Biochemist: This site on the DUF1871 domain-containing protein from Cerasibacillus mixes aromatic and leucine side chains with acidic ones, so a binder must cover greasy surface without stranding charges. The target reads: MINKIATDIVKRHIDRWDPFDLLYLGAPDDEYDTEVEMIVKEFSRIQNENDLAEIIQDTFNKMFGTEQFTNEKCQPIALLIWQDILKAKK

Our starting antibody Fv reads: VH: EVQLVESGGGVVQPGGSLRLSCVASGFTINIALINWVRQAPGKGLEWVAFVFVGSSVKYYAESVRGRFTISRDDSKNTVFLQMDSLRPEDTAIYYCAKFIPRFFAPDPDENSHHWGQGTLVTVSS VL: QSALTQPASVSGSPGQSITISCTGTTSDVGDLNRLSWYQQHPGKAPKAIIFDVNKRPSGISNRFSGSKFGNTASLTISGLQAEDEADYYCAAPPPGNGDLFGGGTKVTVL

Here is the predicted structure of the unmutated complex.
């Protein structure tokens, strides 16, 4: 299944979120594209913003070799993404 | 207590190489951005490069791209700047500076920018 | 072009207030909401005194304040003291190139 709409929504929010300030400091605009792809791959399993927050947490902890992302810290960005996903399904 | 200590500066001829070290203590280096910033004699501050030491993400100023390489050794809490093909205009005091992204340190006291004392690099014939 | 523009020097007498400007160009309107100010005494490393335009870390005197209007950020030093004599740099990344620092302003206390 092609997830272009989901990819566009997730990319826009993750790039704006920029949790490591990498884009702010001048990193290329494709810096988070791998993480976006990993998140979108899990979309068929996501039923709510909590599920999305867990996927974001797991993706960023894995890709950046850290344990600093928690579900609580990822809830705000997950909510924003999930709201736009729900709007796009209409 | 946060500390950053630079070393490895010295005098080298044009075309030569130097390797700078930035040894960090008092914080977890794997979530920090380590920046190299230089200051030529009597001049302002110039950003050189950064690394996010939790991943392979690195970025370089155009003036040094292809000549400088940043790397790390997590077991020593150390970031390196390998400087090759050095030019007289690379003569400067080189500082390393810690930056913790605001997402992890939203309070200004937690997100304070700490700088080392600097190490002098002189490129002259 | 694209650098943040600062005056080369500013001077004031003890007890007075001075203001240092930092102006981005319209073509380089970066995220001035994340602009920082650094103080550097001769022979010393820079020290952050203002973060995110107007936030002051602990240990920085409340005589230092920051503000922004349009494309110009300002650092104000009130109650000027001899130890305030230093170089001051603003810093914010412009979009897409990593050129972080203004040219610096030398503050002289008369």
């Amino acid at each position: 299944m092609i997830n272009k709409i989901a990819t566009d929504i997730v990319k826009r929010h993750i790039d704006r979120w920029d949790p490591f300030d990498l884009l702010y400091l001048g990193a290329p605009d494709d810096e988070y594209d791998t993480e976006v792809e990993m998140i979108v791959k899990e979309f068929s399993r996501i039923q709510n913003e909590n599920d999305l927050a867990e996927i974001i947490q797991d993706t960023f902890n894995k890709m950046f070799g850290t344990e600093q992302f928690t579900n609580e810290k990822c809830q705000p960005i997950a909510l924003l993404i999930w709201q736009d996903i729900l709007k796009a399904k209409k | 207590e946060v500390q950053l200590v630079e070393s490895g500066g010295g005098v080298v001829q044009p075309g030569g190489s130097l390797r700078l070290s930035c040894v960090a203590s008092g914080f977890t280096i794997n979530i920090a951005l380590i920046n190299w910033v230089r200051q030529a004699p009597g001049k302002g501050l110039e950003w050189v490069a950064f690394v996010f030491v939790g991943s392979s993400v690195k970025y370089y100023a155009e003036s040094v791209r292809g000549r400088f390489t940043i790397s790390r050794d997590d077991s020593k809490n150390t970031v390196f700047l390998q400087m090759d093909s050095l030019r007289p205009e690379d003569t400067a005091i080189y500082y390393c500076a810690k930056f913790i992204p605001r997402f992890f340190a939203p309070d200004p006291d937690e997100n304070s920018h700490h700088w080392g004392q600097g190490t002098l690099v002189t490129v002259s014939s | 072009q694209s650098a943040l523009t600062q005056p080369a020097s500013v001077s004031g007498s003890p007890g007075q207030s001075i203001t240092i400007s930092c102006t981005g160009t319209t073509s380089d309107v970066g995220d001035l909401n994340r602009l920082s100010w650094y103080q550097q005494h001769p022979g010393k490393a820079p020290k952050a005194i203002i973060f995110d335009v107007n936030k002051r870390p602990s240990g920085i005197s409340n005589r230092f304040s920051g503000s922004k209007f349009g494309n110009t950020a300002s650092l104000t030093i009130s109650g000027l003291q001899a130890e305030d004599e230093a170089d001051y740099y603003c810093a914010a990344p412009p979009p897409g190139n990593g050129d972080l620092f203004g040219g610096g302003t030398k503050v002289t206390v008369l």

Structural biologist: All structures and binding effects here are computed, not measured. Numbering runs sequentially along each chain. Binder residues carry VH or VL; the rest are the target's.

Biochemist: Estimate whether arginine in place of VH Phe52 improves, impairs or maintains binding.

Structural biologist: Likely maintains, so the starting design remains the incumbent. Phenylalanine lies against Phe20 and Phe64. Arginine gives up Phe20 but reaches Leu22 and forms salt bridges with Glu31 and Glu35, apparently an even trade.

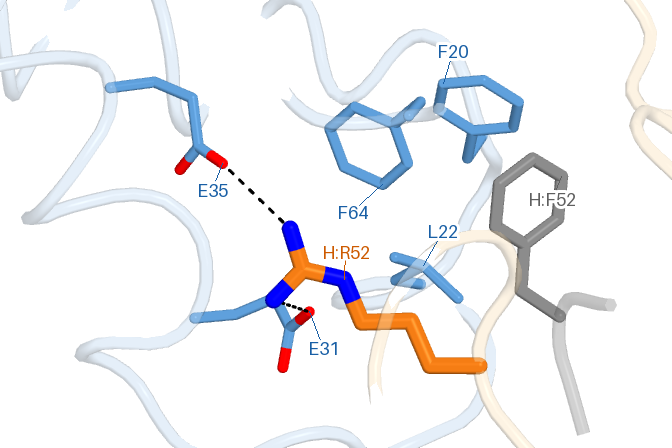
Arginine in place of VH Phe52 near Phe20, Glu31, Glu35 and Phe64, with the old side chain gray, the new orange and target residues blue. These views use one predicted model apiece and draw its polar contacts as dashes; a bond that most other predictions lack is treated as absent in the text.

Biochemist: Tell me what isoleucine in place of VH Leu33, threonine in place of VH Phe103 and glutamate in place of VL Arg34 do to affinity.

Structural biologist: They lower it in the prediction, and the binder cannot be placed reliably. The original residues meet Leu25, a pocket around Trp17, and Asp21, respectively. Glutamate might repel Asp21, but no substitution can be singled out.

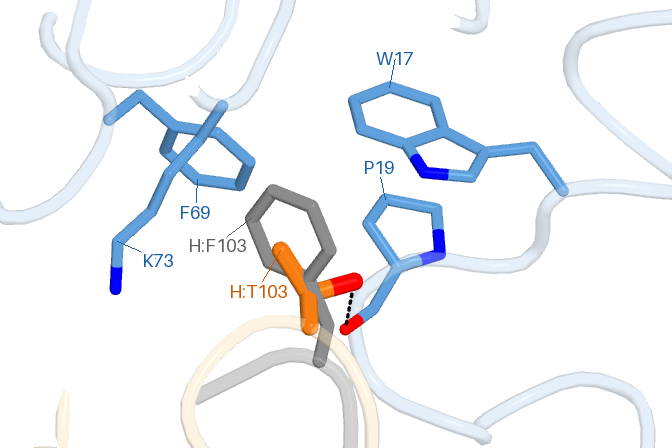
Threonine in place of VH Phe103, with Trp17, Pro19, Phe69 and Lys73.

Biochemist: I'd welcome your opinion on whether arginine in place of VH Asn30, glycine in place of VH Tyr59 and phenylalanine in place of VL Arg34 push affinity up or down.

Structural biologist: Neither direction, the model suggests, so the incumbent stays. The binder shifts, losing the Asp21 salt bridge and tyrosine's contacts with Ala27 and Pro28. VH Arg30 hydrogen-bonds to the Gly65 backbone, perhaps compensating.

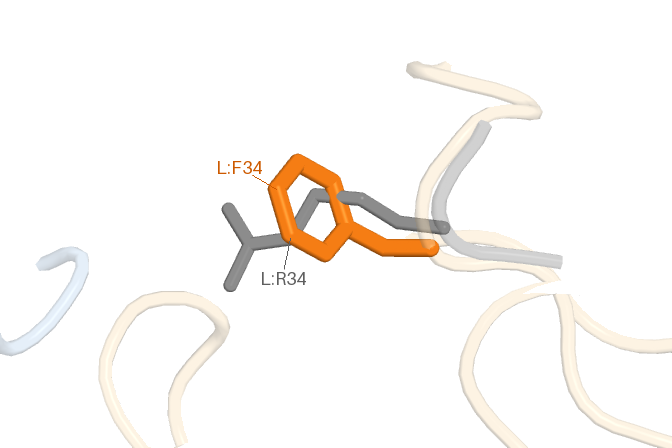
Phenylalanine in place of VL Arg34, with the old binder overlaid on the new pose and no target residue close enough to draw.

Biochemist: Are isoleucine in place of VH Phe52, glutamine in place of VH Phe103 and glycine in place of VH Phe104 expected to increase affinity?

Structural biologist: No; a decrease is expected, with no dependable binding arrangement. The departing rings cover Trp17, Phe20, Phe64 and Phe69, so their joint removal probably strips too much hydrophobic contact.

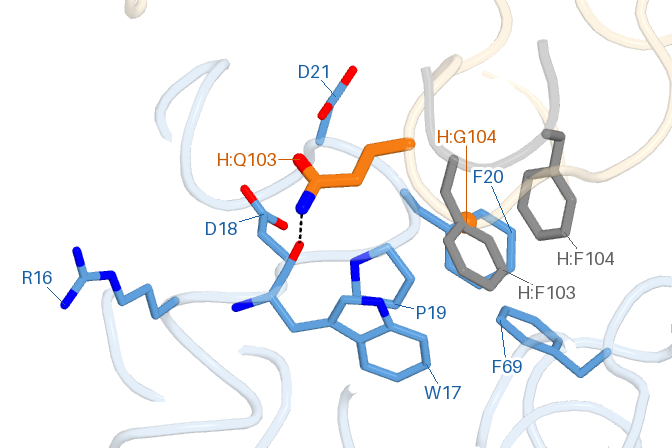
Glutamine and glycine in place of VH Phe103 and VH Phe104, near Trp17, Pro19, Phe20 and Phe69.

Biochemist: Estimate how histidine in place of VH Phe103 and threonine in place of VL Gly98 affect binding.

Structural biologist: They likely impair it, leaving the placement uncertain. The glycine has no lasting target contact, while the phenylalanine sits among Trp17, Pro19, Phe69 and Lys73. Histidine may be too polar there, though this variant doesn't isolate it.

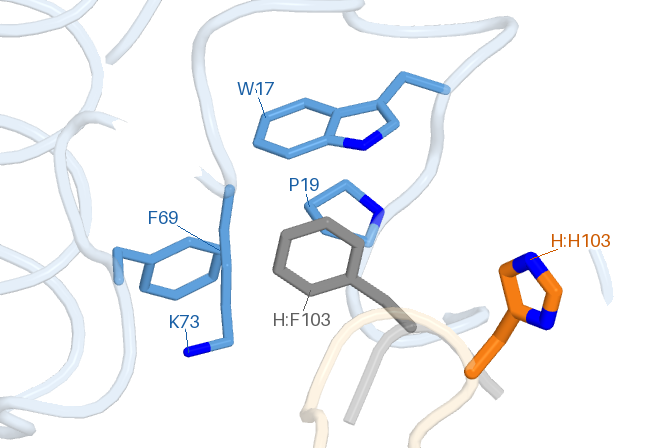
Histidine in place of VH Phe103, with Trp17, Pro19, Phe69 and Lys73.

Biochemist: What do isoleucine in place of VH Val57, asparagine in place of VH Pro101 and serine in place of VL Asn54 do to affinity?

Structural biologist: They lower predicted affinity. Originally the valine meets Glu31, the proline meets Phe20 and Asp21, and VL Asn54 makes no regular contact. Without a trustworthy model of the new complex, the cause stays open.

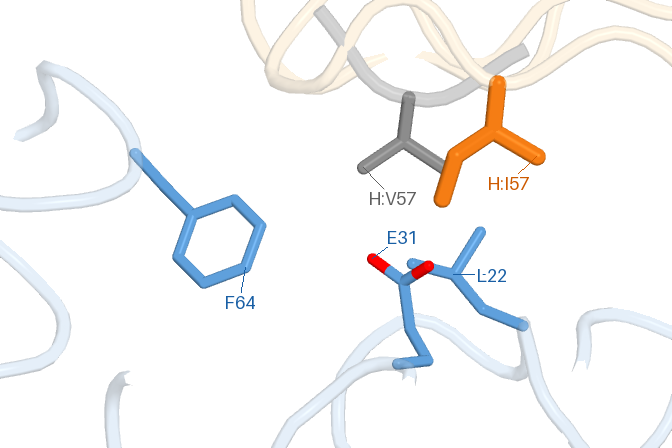
Isoleucine in place of VH Val57, with Leu22, Glu31 and Phe64.

Biochemist: Does tyrosine in place of VH Phe103 push affinity up or down?

Structural biologist: Down, by prediction, and the binding mode becomes uncertain. Only a hydroxyl is added, so I infer that the pocket around Trp17 and Phe69 lacks room or a polar partner for it.

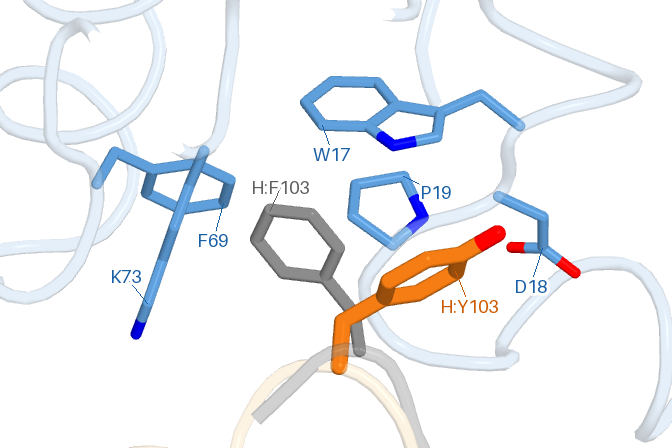
Tyrosine in place of VH Phe103, with Trp17, Asp18, Pro19, Phe69 and Lys73.

Biochemist: Are phenylalanine in place of VH Ile31, glutamine in place of VH Arg102 and arginine in place of VL Gly98 expected to increase affinity?

Structural biologist: No; no change is expected, and we keep the starting design. VH Phe31 adds Phe20 and Thr66 to isoleucine's Gln68 contact, without evident net benefit. VH Gln102 preserves the hydrogen bond to Asp21, which uses the binder's backbone, and VL Arg98 finds no steady partner.

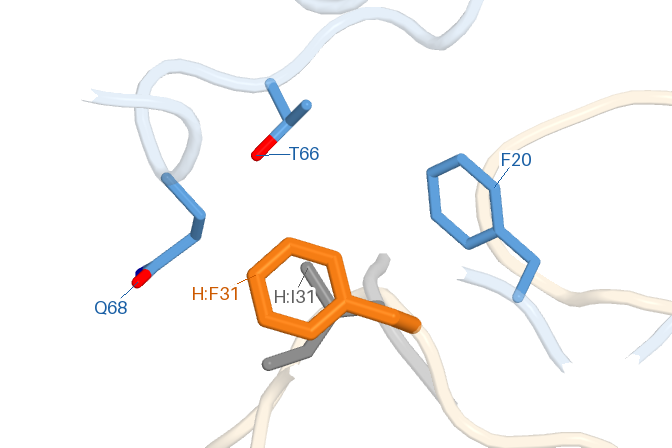
Phenylalanine in place of VH Ile31, with Phe20, Thr66 and Gln68.

Biochemist: Estimate the effect on binding of arginine in place of VH Ser55 and leucine in place of VL Pro94.

Structural biologist: They likely improve it, and this variant becomes the incumbent. Arginine keeps serine's Phe64 contact while adding salt bridges to Glu31 and Glu35 and a hydrogen bond to the Glu31 backbone. VL Leu94, like proline, stays off the target. Charge pairing is a plausible explanation, but the substitutions come together and the binder also shifts.

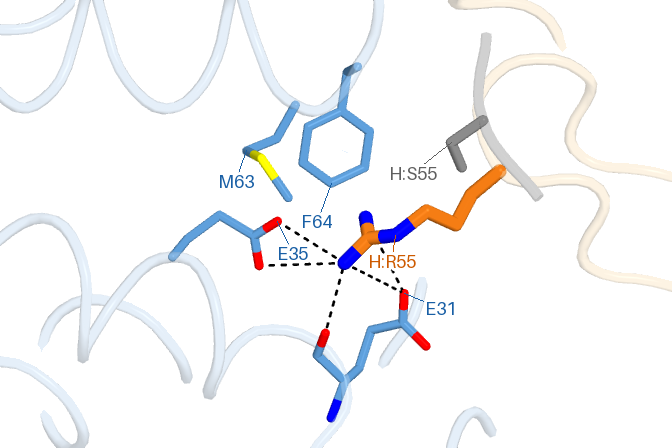
Arginine in place of VH Ser55, with Glu31, Glu35, Met63 and Phe64.

Biochemist: Tell me what tryptophan in place of VH Leu33 does to affinity.

Structural biologist: It raises predicted affinity greatly, giving a new incumbent. Leucine reaches only Leu25; tryptophan spans Leu22 and Leu25 and hydrogen-bonds to the Phe20 backbone. Its broad ring and NH seem well suited to greasy surface beside an available carbonyl.

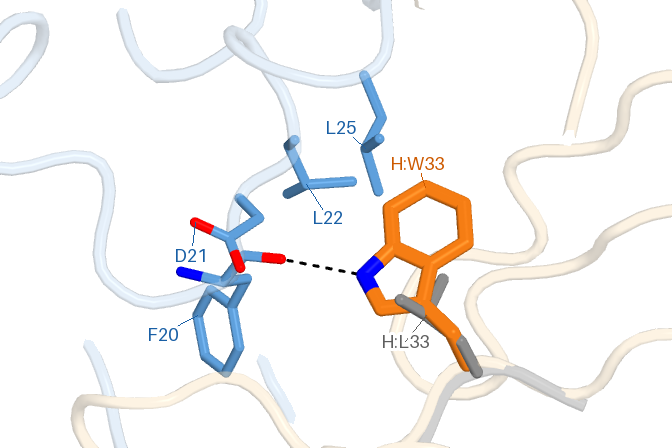
Tryptophan in place of VH Leu33, with Phe20, Asp21, Leu22 and Leu25.

Biochemist: I'd welcome your view on which way serine in place of VH Phe104 pushes affinity.

Structural biologist: Down, according to the model. Phenylalanine nestles against Phe20, Gln68 and Phe69, whereas serine merely grazes Pro19, presumably leaving that aromatic surface poorly covered.

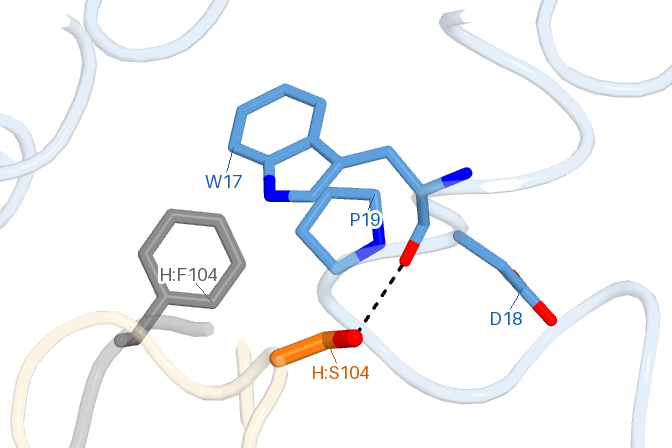
Serine in place of VH Phe104 near Trp17, Asp18 and Pro19, with the old binder overlaid on the new pose.

Biochemist: Are tyrosine in place of VH Phe52, tryptophan in place of VH Arg55 and arginine in place of VH Pro101 expected to increase affinity?

Structural biologist: No; a large decrease is expected, and no convincing complex emerges. Tryptophan cannot replace the salt bridges to Glu31 and Glu35, and the other substitutions alter neighbours of Phe20. Any could contribute.

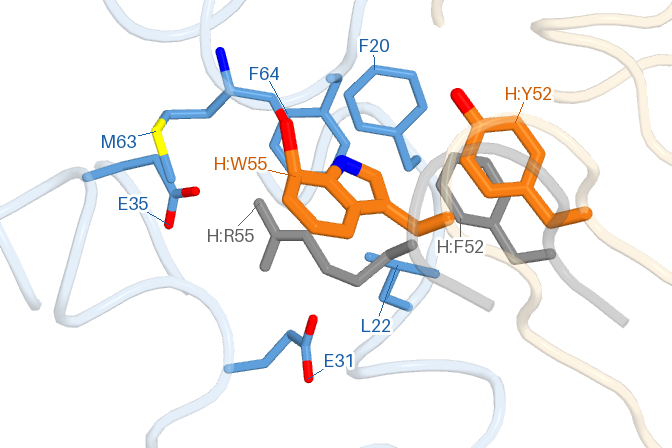
Tryptophan and tyrosine in place of VH Arg55 and VH Phe52, near Phe20, Glu31, Glu35 and Phe64.

Biochemist: Estimate how binding fares with tyrosine in place of VH Trp33 and arginine in place of VH Phe104.

Structural biologist: It is likely much impaired. Tyrosine retains Leu25 and the Phe20 hydrogen bond but loses Leu22. Arginine abandons Phe20, Gln68 and Phe69, and its backbone hydrogen-bonds to Lys73. Polar bonds apparently cannot offset the lost packing.

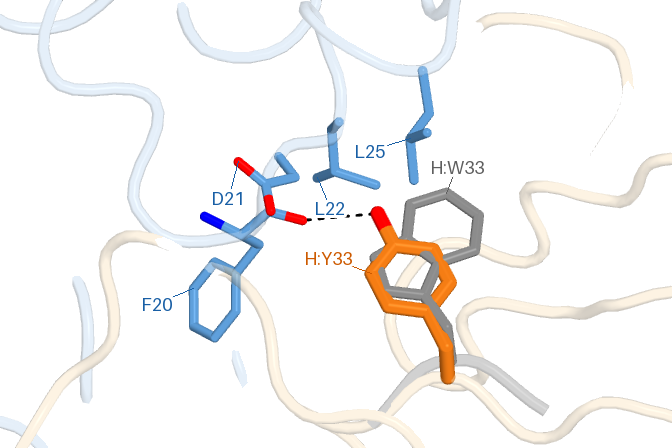
Tyrosine in place of VH Trp33, with Phe20, Asp21, Leu22 and Leu25.

Biochemist: What do tyrosine in place of VH Thr28 and aspartate in place of VH Pro101 do to affinity?

Structural biologist: They leave predicted affinity about unchanged, and neither is kept. Tyrosine loses threonine's hydrogen bond to Gln68 but rests against both Thr66 and Gln68. Aspartate gives up Phe20, so proline's contact seems dispensable in this combination.

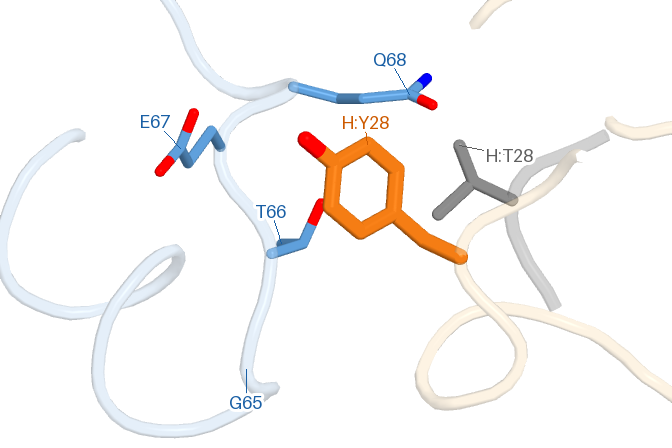
Tyrosine in place of VH Thr28, with Gly65, Thr66, Glu67 and Gln68.

Biochemist: In your opinion, does aspartate in place of VL Gly96 move affinity up or down?

Structural biologist: Neither way in the prediction, so glycine stays. Both residues hydrogen-bond to Leu25 backbone to backbone, which probably makes the side chain unimportant here.

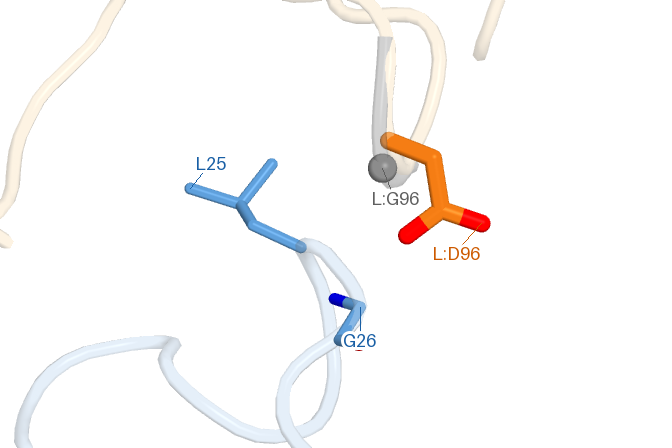
Aspartate in place of VL Gly96, with Leu25 and Gly26.

Biochemist: Are asparagine in place of VH Thr28, phenylalanine in place of VH Ile29 and glycine in place of VH Pro108 expected to increase affinity?

Structural biologist: Yes, an increase is expected, and all three enter the incumbent. Asparagine hydrogen-bonds to Gln68 as threonine does, and the other positions remain off the target. VL Pro95 gains contact with Tyr24, but contacts hardly explain the result; loop shape may matter.

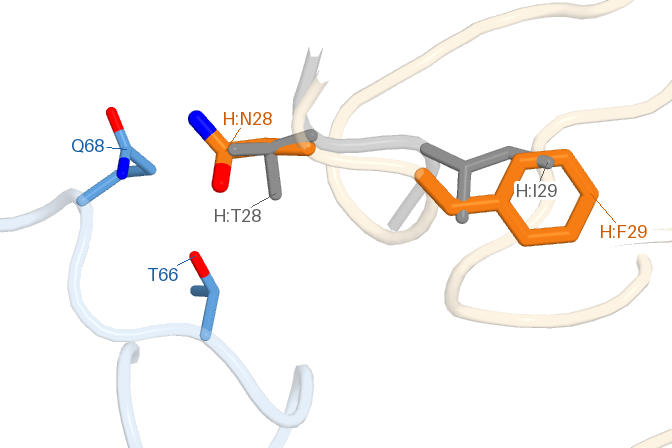
Asparagine and phenylalanine in place of VH Thr28 and VH Ile29, with Thr66 and Gln68.

Biochemist: Estimate whether serine in place of VH Ala32 improves, impairs or maintains binding.

Structural biologist: Likely impairs, so alanine stays. Neither residue consistently touches the target, leaving the loss unexplained by contacts.

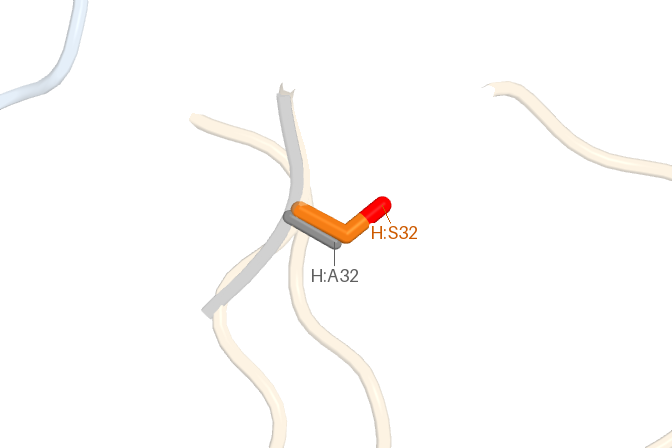
Serine in place of VH Ala32, with no target residue close enough to draw.

Biochemist: Which design comes out best overall?

Structural biologist: The incumbent carrying VH Asn28, Phe29, Trp33, Arg55 and Gly108, plus VL Leu94. It is predicted to bind far better than the start, with a confidently modelled interface: VH: EVQLVESGGGVVQPGGSLRLSCVASGFNFNIAWINWVRQAPGKGLEWVAFVFVGRSVKYYAESVRGRFTISRDDSKNTVFLQMDSLRPEDTAIYYCAKFIPRFFAPDGDENSHHWGQGTLVTVSS VL: QSALTQPASVSGSPGQSITISCTGTTSDVGDLNRLSWYQQHPGKAPKAIIFDVNKRPSGISNRFSGSKFGNTASLTISGLQAEDEADYYCAAPLPGNGDLFGGGTKVTVL

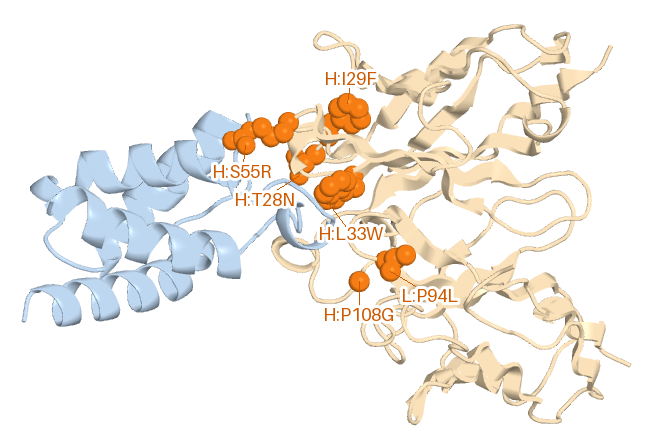
The final complex, with the target pale blue, the binder pale orange and side chains differing from the start as orange spheres.

Biochemist: So what does this target want from a binder?

Structural biologist: The predictions favor an aromatic core: tryptophan at VH 33 over Leu22 and Leu25, bonded to the Phe20 backbone; phenylalanine at VH 103 against Trp17 and Phe69; and phenylalanine at VH 104 against Phe20 and Phe69. Around it they favor arginine at VH 55 facing Glu31 and Glu35, and accept a small hydrogen-bonding residue at VH 28 beside Gln68, though both arrive with other substitutions. VH Phe52 and VL Arg34 add contacts but appear replaceable in some settings, as do residues bonding through their backbone.

The predictions argue against shrinking the core rings or making them more polar, even by a hydroxyl at VH 103, and against assuming that a position off the target, such as VH 32, is free to change.